A minibinder against a GyrI-like protein from Mucilaginibacter

A phenylalanine on one strand of the target lay where side chains from two helices of the binder converged. The target was a GyrI-like small molecule binding domain-containing protein from Mucilaginibacter, and its partner was an 81-residue minibinder. All structures and effects on binding described here were computed, not measured.

Target sequence: MEDTVQLIALNNPIKLIGKVFTGNYAEASLYVTAVQNELTAAQIAFIPFKICGIYYDDPQVIPAAEQRSFQGVVSEGNVDLSSTSLSAIDMAGTFLYTKVTGDPMQAIMKGYGDLFAYIQTHQTQLKSNAGYQILTFAEGQVVTEIYMEILT

Starting binder sequence: NAYVENYEDLRRAFREAIREGDREAAIALIYRLIILAPIDIPASRLFPFVKKLREGTFTPEDHRELDAIFDELIRIRRAMQ

Backbone model:
Amino acid sequence: MEDTVQLIALNNPIKLIGKVFTGNYAEASLYVTAVQNELTAAQIAFIPFKICGIYYDDPQVIPAAEQRSFQGVVSEGNVDLSSTSLSAIDMAGTFLYTKVTGDPMQAIMKGYGDLFAYIQTHQTQLKSNAGYQILTFAEGQVVTEIYMEILT
Amino acid sequence: NAYVENYEDLRRAFREAIREGDREAAIALIYRLIILAPIDIPASRLFPFVKKLREGTFTPEDHRELDAIFDELIRIRRAMQ
Repeated sequence: MEDTVQLIALNNPIKLIGKVFTGNYAEASLYVTAVQNELTAAQIAFIPFKICGIYYDDPQVIPAAEQRSFQGVVSEGNVDLSSTSLSAIDMAGTFLYTKVTGDPMQAIMKGYGDLFAYIQTHQTQLKSNAGYQILTFAEGQVVTEIYMEILT
Repeated sequence: NAYVENYEDLRRAFREAIREGDREAAIALIYRLIILAPIDIPASRLFPFVKKLREGTFTPEDHRELDAIFDELIRIRRAMQ
């Protein structure tokens, strides 16, 4: 099997635009859509085929109605969000990283499986248990990128 | 039902983009549909419309097929209420 887990230092932060939602992670697509709707109403352009989520809770432990996530889009620059309810997050630091192509549900399962196997094998110390996901929907394929920040 | 409302909004916006000949807006709206609907239908049913719009080969028959997909999505979500 090919080892797809990498250490990545983000020299330039990845910029995320969105907001925190409290509710079932299964509704993530609706949460992202609400962010896109708010950006559209504010006449703020965004890349329609690239989305993000930061997942703060373990869905096997935390009840669905209490699950917390940041949902939104990836920005390529600074954007004036003052007319919106949205916030910007800069992803900076050192991360474990993996990339999986295919069905998002299967890709998420494989990607976290590979990340946690790596963590166990290498005794990696995480800075937090939050998972950062970036999905790109391009030309008949879905690419799922998963980042977990590590202590350095 | 927030899914039904968003599907209807996307359908309406897509019809307007097509009527105005705004190919890039139409493509962007299909991507928004792909993102909203991943549990309800596979993305593979929608990617061909993106390709046809980019190539300039999107026809009224393709639009009718897409409208049928919107009907299916709305039906699925209404049945969950």

That phenylalanine, Phe137, initially touched binder residues Tyr31, Ile34 and Ile35 of helix 2 and Phe47 of helix 3. Helix 2 also reached the target loop carrying Pro48 and Phe49 and, together with helix 1, met a target helix bearing Ser29, Leu30, Thr33, Gln36 and Asn37. Each round placed one mutation in the current lead, the best design up to that point.

The first round introduced Arg32Ile in helix 2, where the arginine lay against target Gln36 and hydrogen-bonded to Asn37 and Thr40. The variant was predicted to perform far worse against the target than the starting design, which was kept. No reliable binding geometry emerged. A short, branched hydrocarbon probably could neither reach these polar residues nor replace the bonds to them.

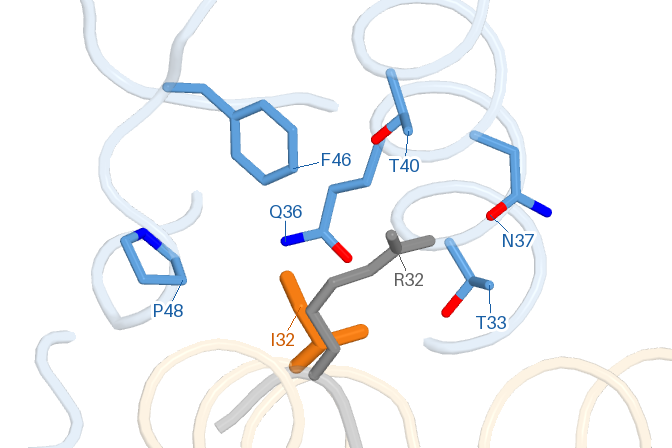
Arg32Ile is laid onto the earlier design's pose, with the old side chain gray, the new one orange and target residues, including Gln36, Asn37 and Thr40, blue. Dashes in these pictures mark polar contacts in a single prediction; the text counts only contacts that most of the models share.

Ile35Val removed one carbon from a helix 2 side chain that rested on target Ile51 and Phe137. Predicted binding moved upward, and the variant became the current lead. Valine kept both contacts, added target Val32 and formed a backbone hydrogen bond to target Ser29. The smaller residue may have let the helix settle closer while still covering the hydrophobic patch.

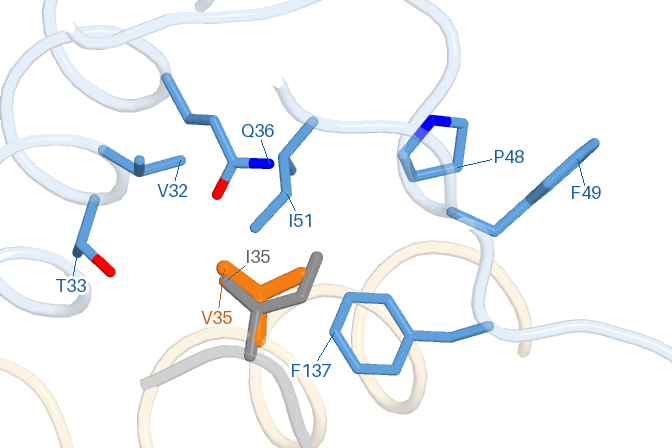
Ile35Val is shown with target Val32, Ile51 and Phe137.

Ala28Thr enlarged a residue earlier in helix 2, whose methyl group touched target Pro48. With threonine installed, the design was predicted to be a superior binder, and the mutation was carried forward alongside Val35. Pro48 remained its only partner, so the gain involved no new target residue here. A branched side chain plausibly covered the proline ring more fully.

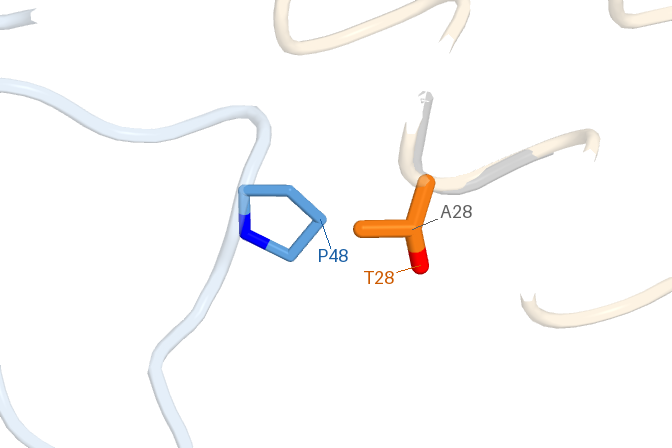
Ala28Thr is shown beside target Pro48.

Phe47Tyr added a hydroxyl to the helix 3 ring that lay against target Phe137, Gly140, Gln141 and Val142. The result was a large loss of computed binding relative to the current lead. The variant could not be placed on the target with confidence. The site may have lacked room for the hydroxyl, or a partner to compensate for removing it from water.

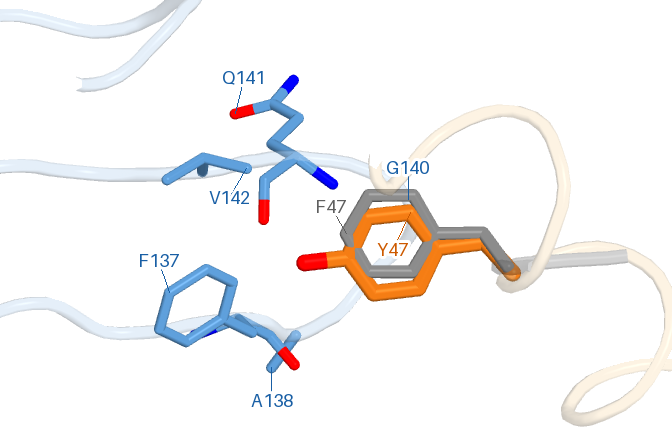
Phe47Tyr is laid onto the earlier pose near target Phe137, Gly140, Gln141 and Val142.

Tyr31Met exchanged a helix 2 aromatic ring, by then touching target Pro48 and Phe49, for a flexible chain. The variant underperformed the current lead in the prediction. Methionine reached the same residues, and binder Leu36 gained contact with target Ser29, so the contacts alone did not explain the decline. A flat, rigid ring may have matched the proline and phenylalanine better.

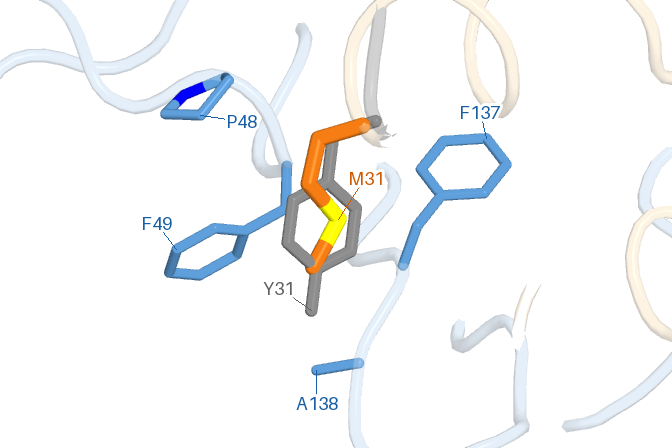
Tyr31Met is shown with target Pro48, Phe49 and Phe137.

Arg32Gln replaced an arginine that, in the current lead, hydrogen-bonded to target Gln36 and Asn37 and leaned on Gln36 and Phe46. This variant was predicted to perform worse against the target. Glutamine retained only the bond to Asn37, and binder Asn6 lost its contact with target Thr33. The amide apparently supplied some of arginine's polar chemistry without matching its reach.

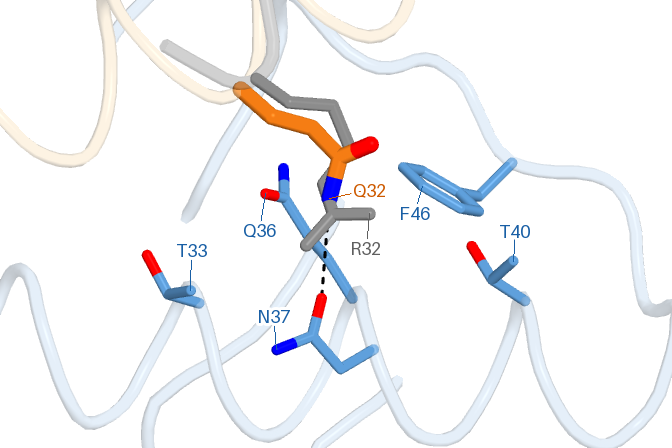
Arg32Gln is shown with target Gln36, Asn37 and Phe46.

Phe47His put a smaller, more polar ring in place of the one nestled against target Phe137 and the stretch from Gly140 to Val142. Modelled binding moved sharply downward, and no dependable arrangement of the complex was found. Taken with the tyrosine result, this suggested that aromatic character was insufficient and that the site preferred a wholly nonpolar ring.

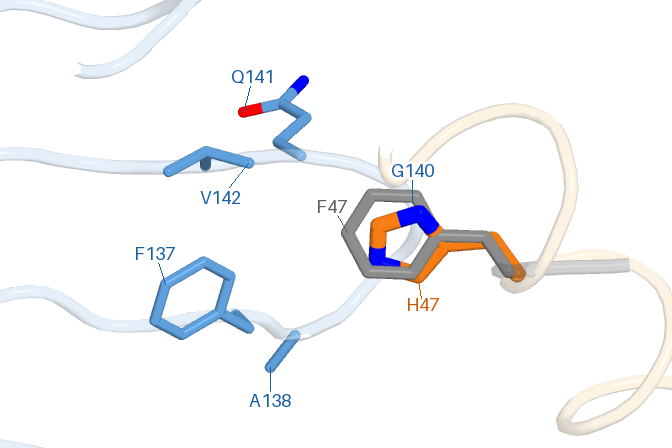
Phe47His is laid onto the earlier pose beside target Phe137, Gln141 and Val142.

Arg32Ala cut back to a methyl group the side chain that engaged target Gln36, Asn37 and Phe46. With alanine in place, the design was expected to be a far inferior binder, and its position on the target became uncertain. Alanine is well suited to helices, so the likely cost lay in the missing interactions rather than in damage to helix 2.

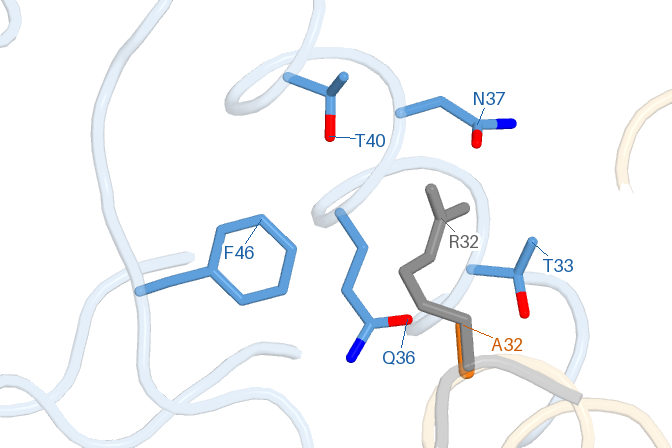
Arg32Ala is laid onto the earlier pose near target Gln36, Asn37 and Phe46.

The ninth round repeated Arg32Ile, now with Thr28 and Val35 present and the arginine contacting target Gln36, Asn37 and Phe46. The predicted result was again a large loss relative to the current lead, with no trustworthy model of the complex. The improvements on either side along helix 2 apparently could not offset isoleucine at this position.

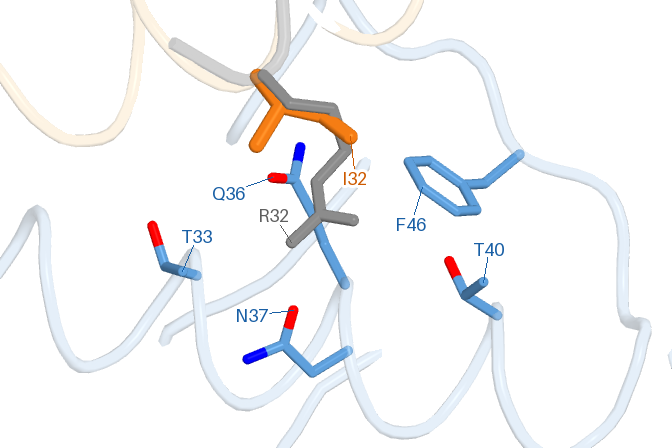
Arg32Ile is laid onto the earlier pose among target Gln36, Asn37, Thr40 and Phe46.

Phe47Ser substituted a small polar residue for the ring that covered target Phe137, Gly140, Gln141 and Val142. In the computed comparison, the variant fell far short of the current lead. It had no well-defined placement on the target. Serine probably left this surface uncovered, depriving helix 3 of its only foothold.

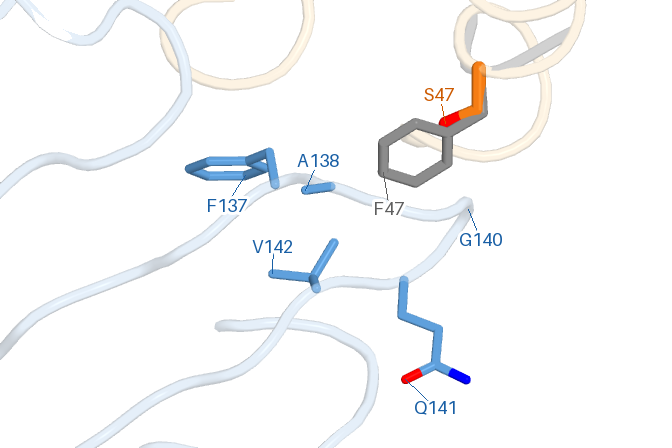
Phe47Ser is laid onto the earlier pose with target Phe137, Gly140 and Val142.

Arg32Thr set a short hydroxyl-bearing side chain where arginine had bonded to target Gln36 and Asn37 and touched Phe46. The variant was predicted to perform far worse than the current lead, and its binding geometry was unresolved. Since the longer glutamine had cost less, a polar group seemed of little use here without the length to deliver it.

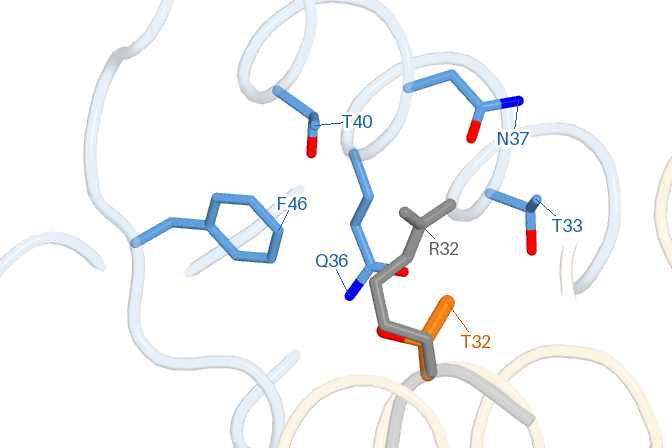
Arg32Thr is laid onto the earlier pose beside target Gln36, Asn37 and Phe46.

Val35Lys brought a long, charged side chain to the position that sat among target Val32, Ile51 and Phe137 and bonded through its backbone to Ser29. Predicted binding dropped steeply, and no convincing complex was obtained. Lysine would probably have crowded this compact hydrophobic patch and buried a charge among residues unable to neutralize it.

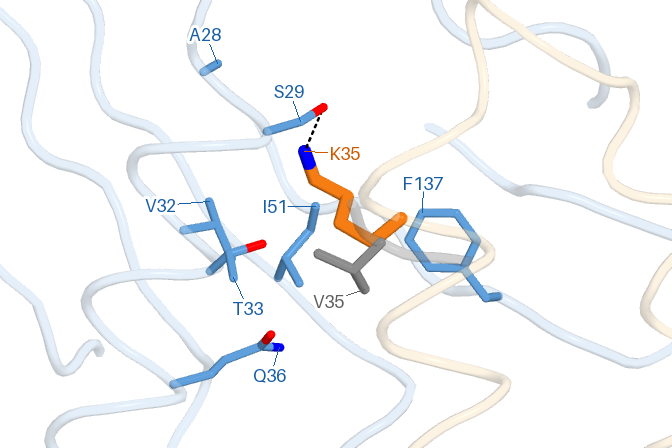
Val35Lys is shown with target Ser29, Val32, Ile51 and Phe137.

Thr28Asn exchanged the branched residue resting on target Pro48 for an amide. The resulting design was modelled as a much poorer binder than the current lead. Asparagine still touched Pro48 and binder Tyr31 regained target Phe137, but binder Arg32 lost its hydrogen bond to target Gln36. The more polar side chain may have fitted the proline poorly and shifted its neighbors along the helix.

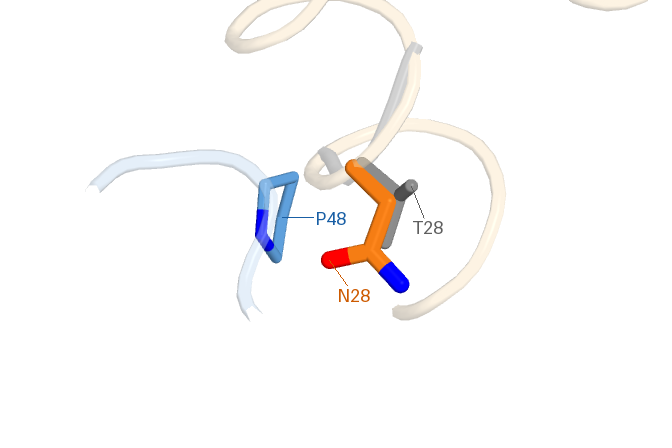
Thr28Asn is shown beside target Pro48.

Asn6Pro altered helix 1, where asparagine lay against target Thr33 and hydrogen-bonded to Asn37. The outcome was a large loss of predicted binding. Proline made neither interaction and only grazed target Leu30, while binder Ala2 and Leu36 both lost their contacts with that leucine. Because proline lacks a backbone amide hydrogen, it may have distorted the helix and spread the damage beyond its own position.

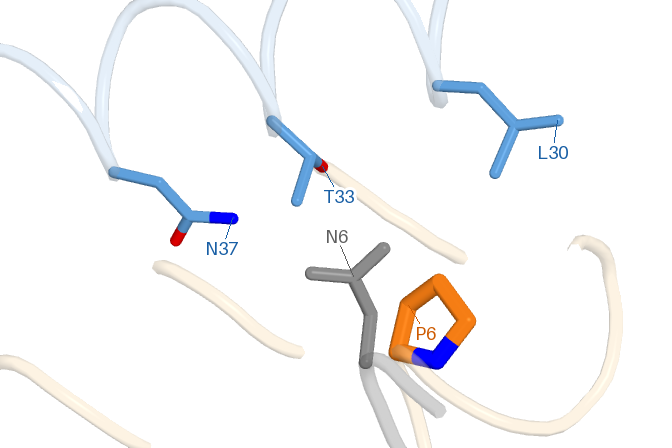
Asn6Pro is shown with target Leu30, Thr33 and Asn37.

Pro38Tyr placed a large aromatic residue at the end of helix 2, where proline only brushed target Ser29. The variant was predicted to outperform the current lead and replaced it, retaining Thr28 and Val35. Tyrosine lay against target Ser29, Ile51, Pro104, Leu135 and Phe137, while binder Tyr3 and the backbone of binder Leu36 gained hydrogen bonds to Ser29. The ring seemed to fill a largely hydrophobic region that proline had left vacant.

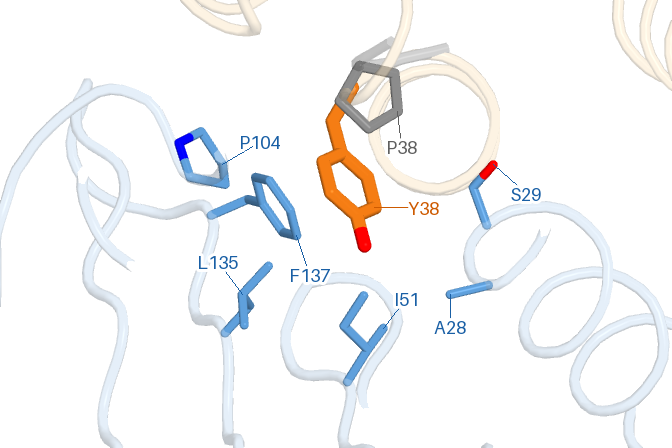
Pro38Tyr is shown with target Ser29, Ile51, Pro104, Leu135 and Phe137.

Thr28Val swapped a hydroxyl for a methyl group in the side chain touching target Pro48. Predicted performance was on par with the current lead, which kept its threonine. Valine preserved the proline contact, although the bond from binder Tyr3 to target Ser29 disappeared. Set beside alanine and asparagine, this result suggested that a compact, branched shape mattered more than the hydroxyl.

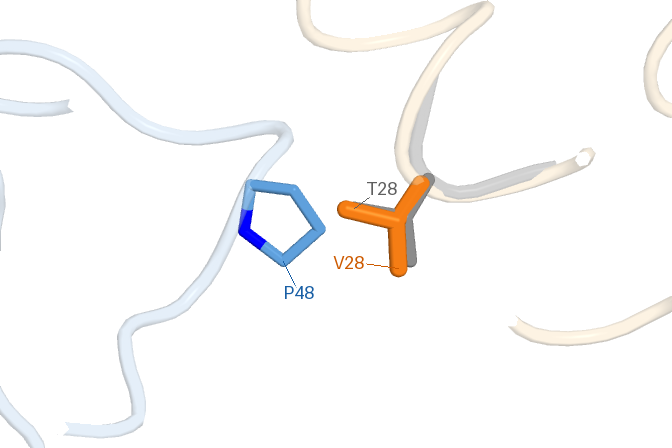
Thr28Val is shown beside target Pro48.

Arg32Met substituted a long, uncharged chain for the arginine that bonded to target Gln36 and Asn37 and reached Phe46. Computed binding showed no clear movement, and arginine was retained. Methionine lay against Gln36 alone, binder Tyr3 lost its bond to target Ser29, and binder Asn6 lost contact with target Thr33. A long, unbranched side chain may therefore have mattered more than charge. However, methionine was the only replacement tested with Tyr38 present, which might have cushioned the lost bonds.

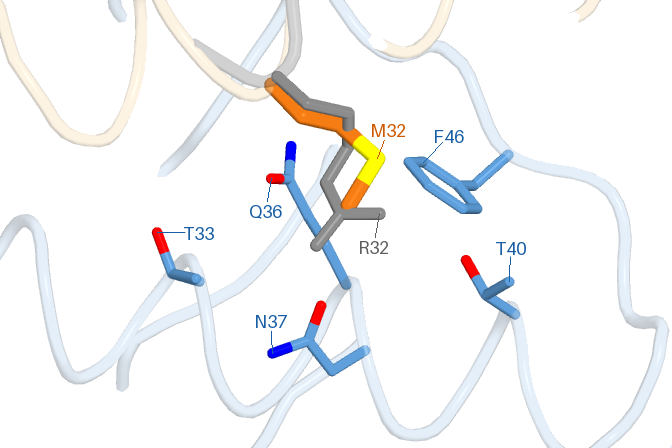
Arg32Met is shown with target Gln36, Asn37 and Phe46.

Tyr3Phe removed the hydroxyl from a helix 1 residue that hydrogen-bonded to target Ser29 and rested on Leu30. With phenylalanine installed, the design was predicted to be a roughly equivalent binder, and the current lead stood. The ring stayed on Leu30 without the hydrogen bond, which, as the two preceding rounds also suggested, probably contributed little.

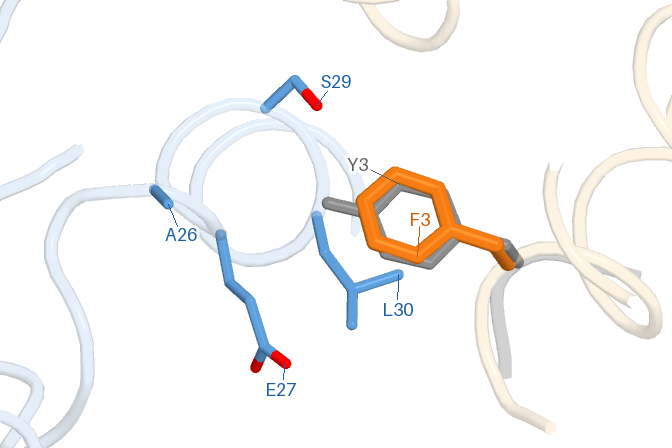
Tyr3Phe is shown with target Glu27, Ser29 and Leu30.

The best design of the series combined Ala28Thr/Ile35Val/Pro38Tyr. It ranked far above the starting design in predicted binding, and its interface was modelled with confidence.

Final binder sequence: NAYVENYEDLRRAFREAIREGDREAAITLIYRLIVLAYIDIPASRLFPFVKKLREGTFTPEDHRELDAIFDELIRIRRAMQ

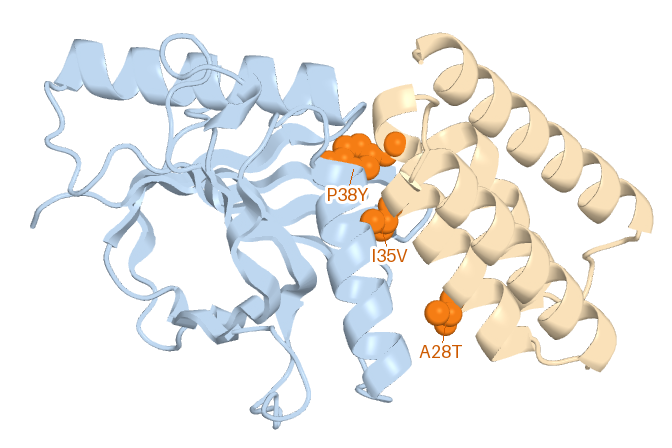
The whole final complex is shown with the target pale blue, the binder pale orange and the side chains of Ala28Thr/Ile35Val/Pro38Tyr as orange spheres.

The predictions favored close, largely nonpolar coverage of target Phe137 and its surroundings. On the binder, that meant a small valine at position 35, a large tyrosine at 38 and phenylalanine at 47, accompanied by Ile34, which was never varied. Against the target's Pro48 loop, they favored threonine or valine at binder position 28 and tyrosine over methionine at 31. Along the target helix, they favored a long side chain at binder position 32, either arginine or, at least with Tyr38 present, methionine. Asn6 and the unvaried Ala2 and Leu36 of the binder also lined that helix, and either tyrosine or phenylalanine served at position 3.

The changes to avoid, by the same predictions, were short or beta-branched residues at binder position 32, polar groups at 47, lysine at 35, asparagine at 28 and proline at 6. Overall, the modelled interface appeared to depend more on side chains of suitable shape and reach than on any single hydrogen bond.